# Antibody changes against a Paenibacillus cell division protein

The starting design is an antibody Fv that sits against the β-strands of a cell division protein from Paenibacillus.

Target: MKMSKTNKNTYTLIGQGSDMEGTLRSESGIRIEGIFRGEIESSGEVVIGASGEAHSNIKGSTIIVAGKVFGDVVAEGRLTLLENGHIVGNIDARSLVISEGGRLNGETRMDHPAAEGRAALGKSAIQTGAETV

Starting design: VH: DVQLQESGPSLVKPSQTLSLTCSVTGDSISDGLWSWIRKFPGNRLEYMGYVSDTGVTLYNPSLKSRISITRDTSKNQYYLDLNSVTTEDTATYYCANGGLEYWGQGTLVTVSA VL: DIVLTQSPATLSVTPGNSVSLSCRASQSIGSSLHWYQQKSHESPRLLIKFASTRLSGIPSRFSGSGSGTDFTLSINSVETEDFGMYFCQQSKRKLTTFGGGTKLEIK

Backbone model:
Amino acid sequence: MKMSKTNKNTYTLIGQGSDMEGTLRSESGIRIEGIFRGEIESSGEVVIGASGEAHSNIKGSTIIVAGKVFGDVVAEGRLTLLENGHIVGNIDARSLVISEGGRLNGETRMDHPAAEGRAALGKSAIQTGAETV
Amino acid sequence: DVQLQESGPSLVKPSQTLSLTCSVTGDSISDGLWSWIRKFPGNRLEYMGYVSDTGVTLYNPSLKSRISITRDTSKNQYYLDLNSVTTEDTATYYCANGGLEYWGQGTLVTVSA
Amino acid sequence: DIVLTQSPATLSVTPGNSVSLSCRASQSIGSSLHWYQQKSHESPRLLIKFASTRLSGIPSRFSGSGSGTDFTLSINSVETEDFGMYFCQQSKRKLTTFGGGTKLEIK
């Protein structure tokens, strides 16, 4: 629950040098600059900074990875993997931007394409009880 | 492609440390995640934890005070140490990659006086 | 912790018949559920990932379905090599857990 004075630009920061474990859920932005183990879920932006190392399954609206992620990443919008970013795990994103030097070790699915995506749902979506094609 | 093989003692006494080695071929442990899993009598599987390519670990909380997973990238091996074992730690121990797609053959470790 | 409950514990079947194995999660895991087979004296073998995606080399008689909390592994026309243990596994949380297993045995 947000306080009446909650600023939409408020971020949760796990600072460099921290080593934390748990579940991190937020309606606002999350920025990881240290080591985090556990679940990361935000309805907003998630940033794994260049010094960050997340051993996490991550869900967010916009996700930016400049550091390391060991886990699956689900972006409801855009996932950006910057030049020193490294993801080990599967990605599900509506759009994906990979800068030169970014590394991805895993499978990529693009389940939310605007114009062409009605038939481009991932294989898992077409095999659940909620088939749409 | 990727092959994993467990090695170590098959019998360990209570209160001792159970130590196992996983030898990996066909891929480098300098990339990805590397796991230990055990299967108890009665067919219950328990995920024990992993070590990452940066040496950072993630452990099952039920084992956190007793477990250590380490690696030696020059030998392409990673290791399980489980301290202070009891007969309840008798199980078949498996090593596996992070996606749990490639498993070793498993090694039965019996904890008995 | 997410608990996976598999039922039945044992399922006896005559080869040629079809079966369904159930896995129920204690909370919603979306489609982050995976199925393994383990035959006698073998290591677990991944059959289905993400509820319904069959791995390469797995016979088409195996299929998975479900989402949220209720998942099913179906085997059409069971063959003699299909007998053994079947486990489900969730990956929704970083700490993965397994179900208690279903033993598929000859009737």

Numbering runs sequentially along each chain. Antibody residues are labelled heavy or light, and all others belong to the target. Structures and effects alike are computed, by comparing predicted interfaces, rather than measured.

Heavy CDR-H2 covers Ile35, Glu53, His55, Lys68 and Phe70, while light CDR-L3 hydrogen-bonds to Glu39, Asn57 and the Phe70 backbone. Heavy Lys64 forms a salt bridge with Glu21, and light Lys49 with Glu107. Each candidate is built on the incumbent, the best design so far, and compared with it.

## Heavy T54F, light S31Y and S52F

Heavy Thr54 hydrogen-bonds to Glu53 and rests against Lys68. Light Ser31 and Ser52 have no steady contacts. This candidate is predicted to bind far worse, and its placement is uncertain. Phenylalanine lacks threonine's hydroxyl and may crowd the site, though either light change could contribute.

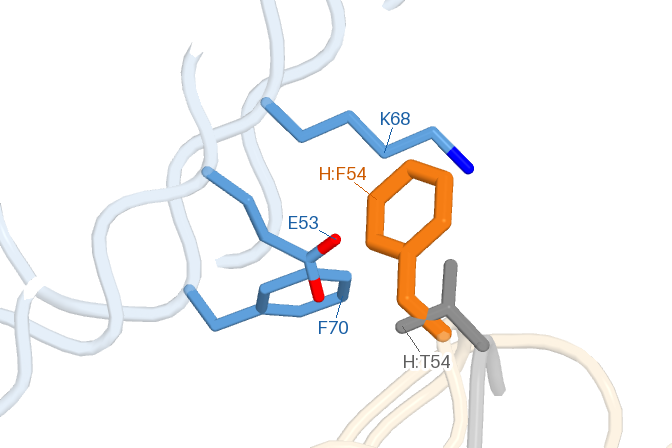
Heavy T54F on the earlier pose near Glu53, Lys68 and Phe70, with the old side chain gray, the new one orange and the target blue. Dashes in these pictures mark polar contacts in a single prediction; some don't hold up in repeat predictions, and the text doesn't count them.

## Light K92L, R93S and K94M

Light Lys92 makes a backbone hydrogen bond to Asn57, and light Arg93 lies against Glu39. Light Lys94 touches His55 and Ser56 and hydrogen-bonds to Glu39 and the Phe70 backbone. The modelled interaction is greatly weakened, with no dependable pose. Stripping the loop's positive charges near acidic Glu39 is a plausible cause.

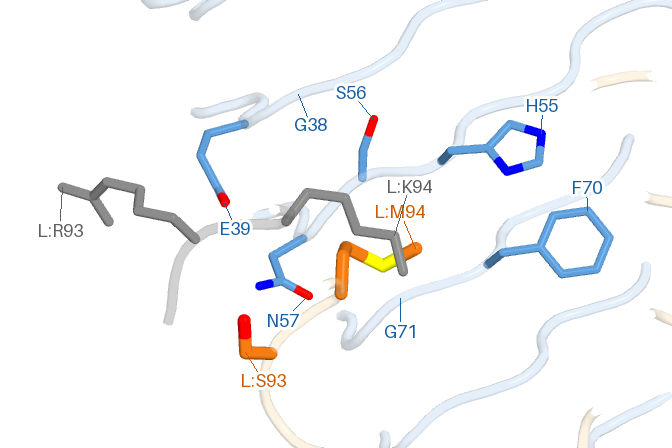
Light K94M and R93S near Glu39, His55, Asn57 and Phe70.

## Heavy V56L, light S31T and F50Y

Heavy Val56 nestles among Ile35, Glu53 and His55. Light Phe50 grazes Asp72 and Asn90, and light Ser31 has no steady partner. Computationally, this candidate compares very unfavorably with the incumbent. Its position is unresolved, so a poor fit for the longer leucine is only one possibility.

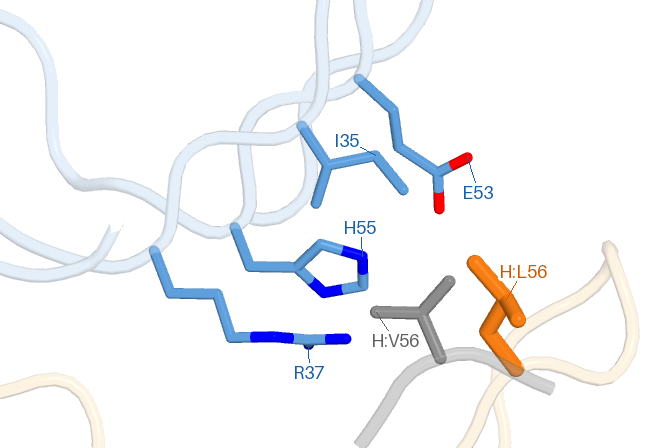
Heavy V56L beside Ile35, Glu53 and His55.

## Heavy S52R and light K94R

Heavy Ser52 sits against Phe70, and light Lys94 reaches the Phe70 backbone. The candidate is expected to bind much worse, with no reliable placement. Arginine is far larger than serine, and although it keeps lysine's charge, its broad, flat tip may not fit where an amine does.

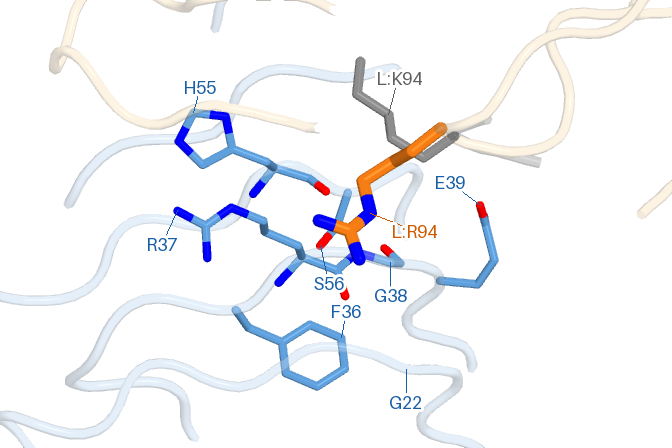
Light K94R on the earlier pose near Arg37, Glu39, His55 and Ser56.

## Light S52N and S91N

Light Ser52 makes no steady contact, while light Ser91 hydrogen-bonds through its backbone to Asn57. The predicted interaction is weakened and the pose becomes doubtful. Asparagine could keep a backbone bond, but its extra bulk may distort CDR-L3.

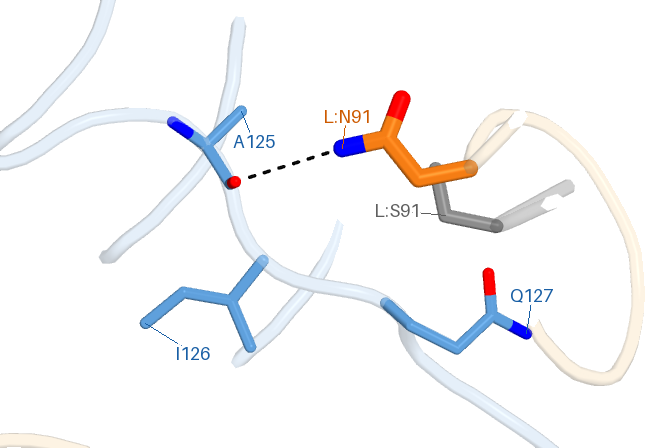
Light S91N with Ala125, Ile126 and Gln127.

## Heavy Y50T, T54R and T57D

Heavy Tyr50 leans on and hydrogen-bonds to His55, heavy Thr54 bonds to Glu53, and heavy Thr57 makes a backbone bond to Arg37. In modelled binding, this candidate falls far behind the incumbent, and no clear pose emerges. Losing the tyrosine ring and enlarging heavy position 54 could each disrupt CDR-H2's fit.

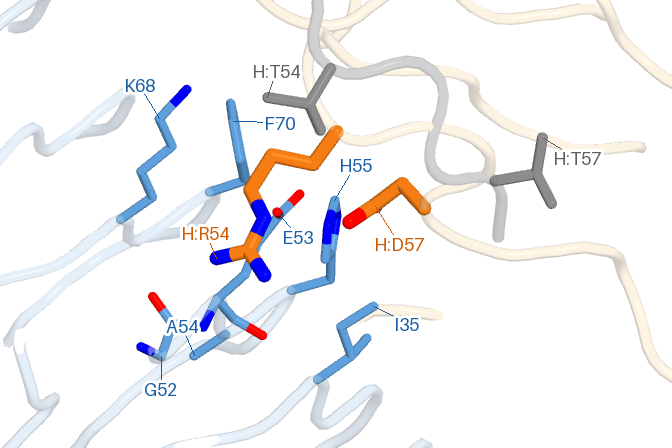
Heavy T54R and T57D on the earlier pose near Ile35, Glu53, His55 and Lys68.

## Heavy L33K and light T53V

Heavy Leu33 presses against Phe70, and light Thr53 has no steady partner. Binding is predicted to be far worse, and the docking is uncertain. A charged lysine is probably a poor replacement in this hydrophobic contact, though the valine is not tested separately.

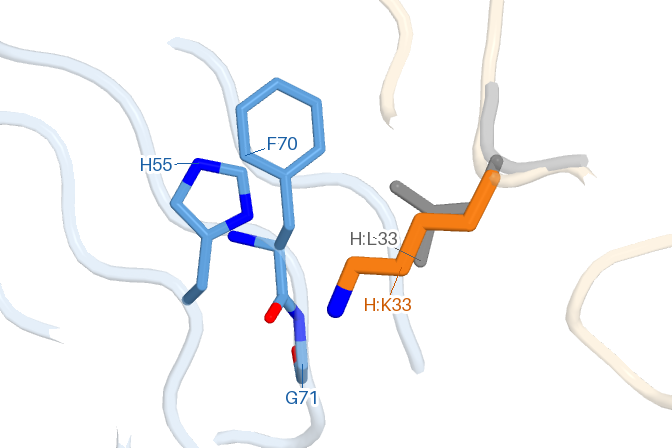
Heavy L33K on the earlier pose near His55, Phe70 and Gly71.

## Light R93D

Light Arg93 lies against Glu39 but also close to the like-charged Arg25. With this change alone, the computed interaction is severely weakened and the pose is no longer reliable. Aspartate might complement Arg25, but it brings negative charge toward Glu39 and gives up arginine's long contact surface, which apparently matter more.

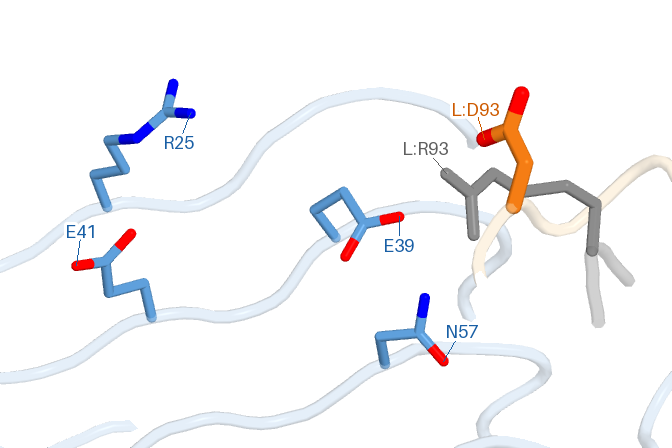
Light R93D among Arg25, Glu39, Glu41 and Asn57.

## Heavy D31E and L33I

Heavy Asp31 only brushes Arg103, and heavy Leu33 contacts Phe70. Computationally, this candidate compares favorably and becomes the incumbent, carrying both changes forward.

Heavy Glu31 forms a salt bridge with Arg103, probably thanks to its extra methylene. Heavy Ile33 keeps Phe70 and adds Val88. The pose also shifts, giving light Arg93 a backbone bond to Asn57 and bringing light Lys94 against that residue. Neither change can be credited alone.

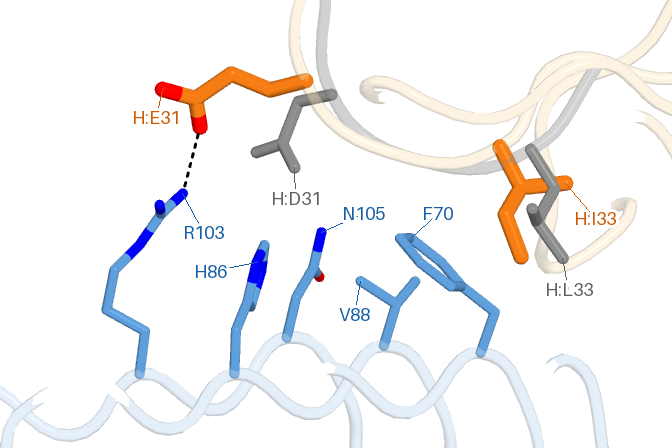
Heavy L33I and D31E near Phe70, Val88 and Arg103.

## Heavy G32Q

Heavy Gly32 lightly touches Val88. The candidate is predicted to bind worse. Glutamine finds no steady partner, and the pose shifts. Light Arg93 and Lys94 lose their Asn57 contacts, and light Lys94 loses its bond to the Phe70 backbone. Glycine may permit a CDR-H1 shape that seats the whole antibody well.

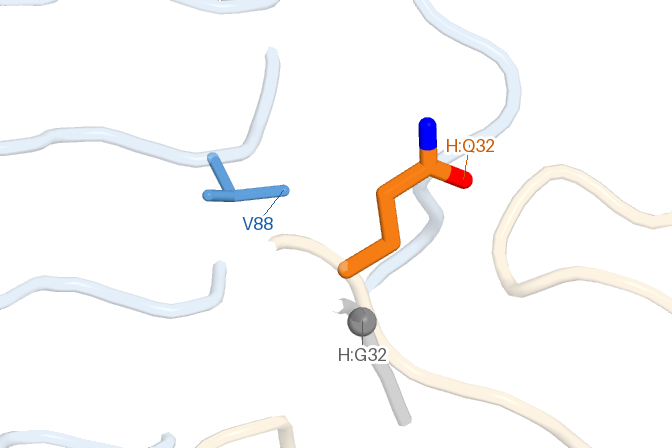
Heavy G32Q near Val88.

## Heavy T54F and light S91A

Heavy Thr54 now touches Phe70 as well as Glu53 and Lys68, and light Ser91 keeps its backbone bond to Asn57. The modelled interaction is sharply weakened, leaving the placement in doubt. A second setback with T54F suggests that the ring fits badly, although both changes here remove a hydroxyl.

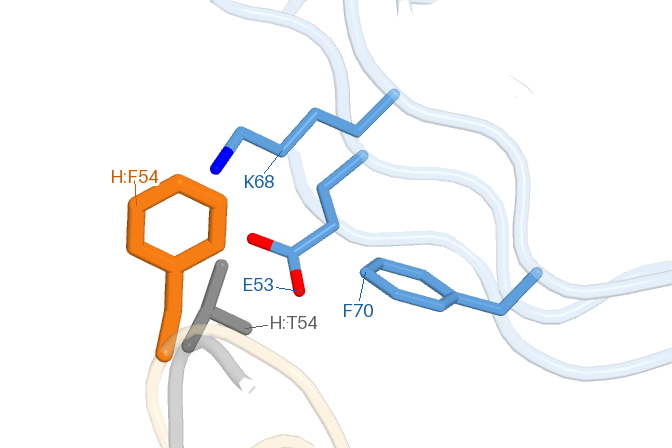
Heavy T54F on the earlier pose beside Glu53, Lys68 and Phe70.

## Heavy T54H and light R93K

Heavy Thr54 bonds to Glu53, while light Arg93 contacts Glu39 and Asn57. Predicted binding compares very poorly with the incumbent's, and the pose is unsettled. Histidine can hydrogen-bond and lysine keeps the charge, so shape may matter at one or both positions.

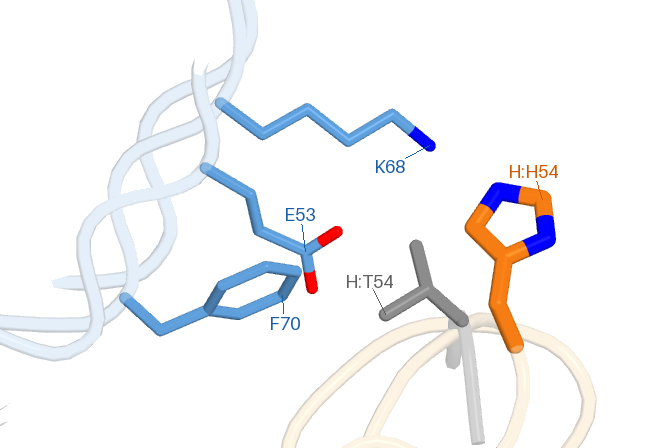
Heavy T54H on the earlier pose near Glu53, Lys68 and Phe70.

## Heavy E31D and I33L, light K94Q

Heavy Glu31 pairs with Arg103, and heavy Ile33 touches Phe70 and Val88. Light Lys94 runs past His55, Ser56 and Asn57 to the Phe70 backbone. This candidate is expected to bind far worse and has no trustworthy pose.

The heavy changes restore the starting sequence, which docks in a defined way, so the lost pose points to K94Q. Glutamine probably lacks the reach and charge this site favors.

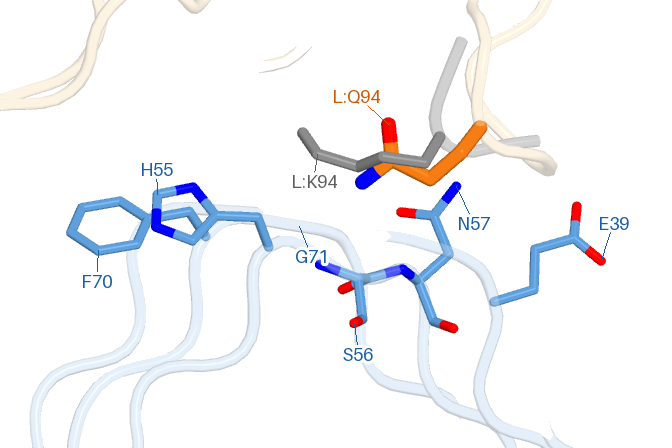
Light K94Q near Glu39, His55, Ser56, Asn57 and Phe70.

## Heavy S52F and light S91D

Heavy Ser52 contacts Phe70, and light Ser91 bonds to Asn57. The computed interaction is much weakened, with no settled docking. Like arginine, phenylalanine may be too large for heavy position 52, while aspartate adds a charge that could disturb CDR-L3.

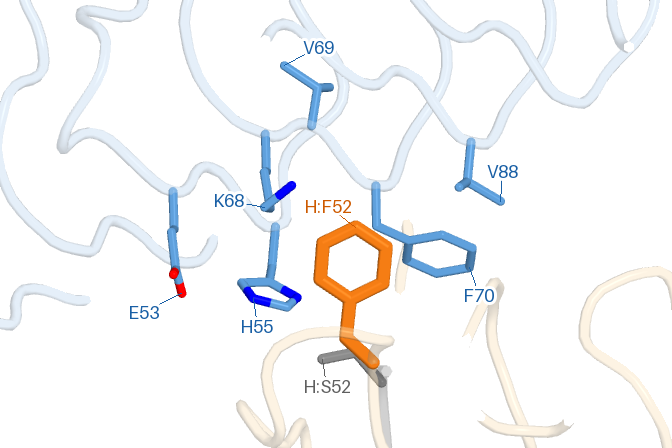
Heavy S52F near Glu53, His55, Lys68 and Phe70.

## Heavy D53Y

Heavy Asp53 rests against Phe70. In modelled binding, this candidate compares favorably and takes over as the incumbent.

Heavy Tyr53 spreads across Lys68, Phe70 and His86 and hydrogen-bonds to His86. A ring probably suits this aromatic patch better than a short carboxylate. The gain comes despite a shift in pose that costs light Arg93 and Lys94 their Asn57 contacts.

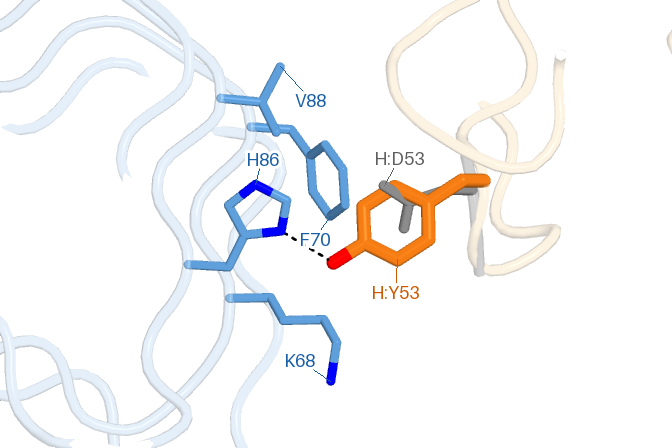
Heavy D53Y with Lys68, Phe70, His86 and Val88.

## Heavy T57Q and G99S, light T53R

Heavy Thr57 makes a backbone bond to Arg37, while heavy Gly99 and light Thr53 have no steady contacts. The candidate is predicted to bind better and becomes the incumbent, with all three changes.

Heavy Gln57 preserves the backbone bond, and heavy Ser99 still has no steady partner. Light Arg53 forms a salt bridge with Glu107, though it also approaches the like-charged Arg109. That bridge is a plausible source of the gain, but no candidate isolates it.

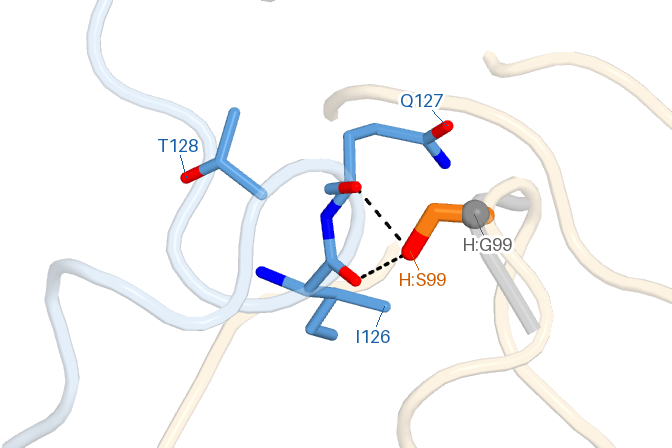
Heavy G99S with Ile126, Gln127 and Thr128.

## The resulting design

The best design overall carries heavy D31E, L33I, D53Y, T57Q and G99S, plus light T53R. It is predicted to bind far better than the start, with a confidently modelled interface.

Final design: VH: DVQLQESGPSLVKPSQTLSLTCSVTGDSISEGIWSWIRKFPGNRLEYMGYVSYTGVQLYNPSLKSRISITRDTSKNQYYLDLNSVTTEDTATYYCANGSLEYWGQGTLVTVSA VL: DIVLTQSPATLSVTPGNSVSLSCRASQSIGSSLHWYQQKSHESPRLLIKFASRRLSGIPSRFSGSGSGTDFTLSINSVETEDFGMYFCQQSKRKLTTFGGGTKLEIK

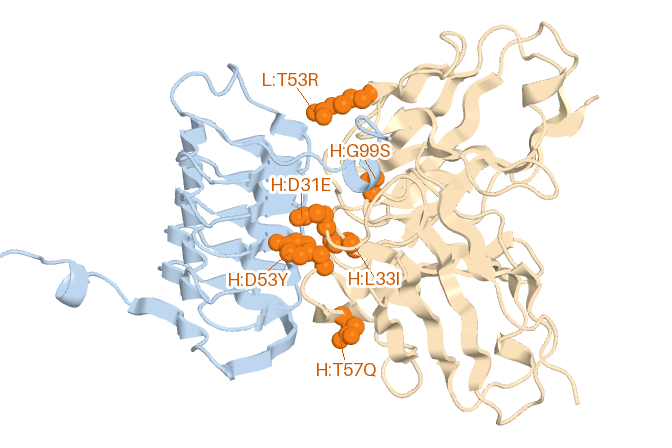
The final complex, with the target pale blue, the antibody pale orange and side chains that differ from the start as orange spheres.

## What this target wants

The predictions favor hydrophobic and aromatic cover around Phe70: heavy Ile33 reaching Val88, and heavy Tyr53 reaching Lys68 and His86. Nearby, they favor keeping glycine at heavy 32, small side chains at heavy 52, 54 and 56, and heavy Tyr50 against His55.

Around this core, the favored designs use long, complementary charges: heavy Glu31 for Arg103, heavy Lys64 for Glu21, and light Lys49 and Arg53 for Glu107. They also keep light Ser91, Lys92, Arg93 and Lys94 intact along Glu39 and Asn57.

The predictions most directly disfavor aspartate at light 93 and glutamine at heavy 32 or light 94. Bulk at heavy 52 or 54, lysine at heavy 33 and replacements for light Ser91 also look best avoided, though each is tested only alongside other changes.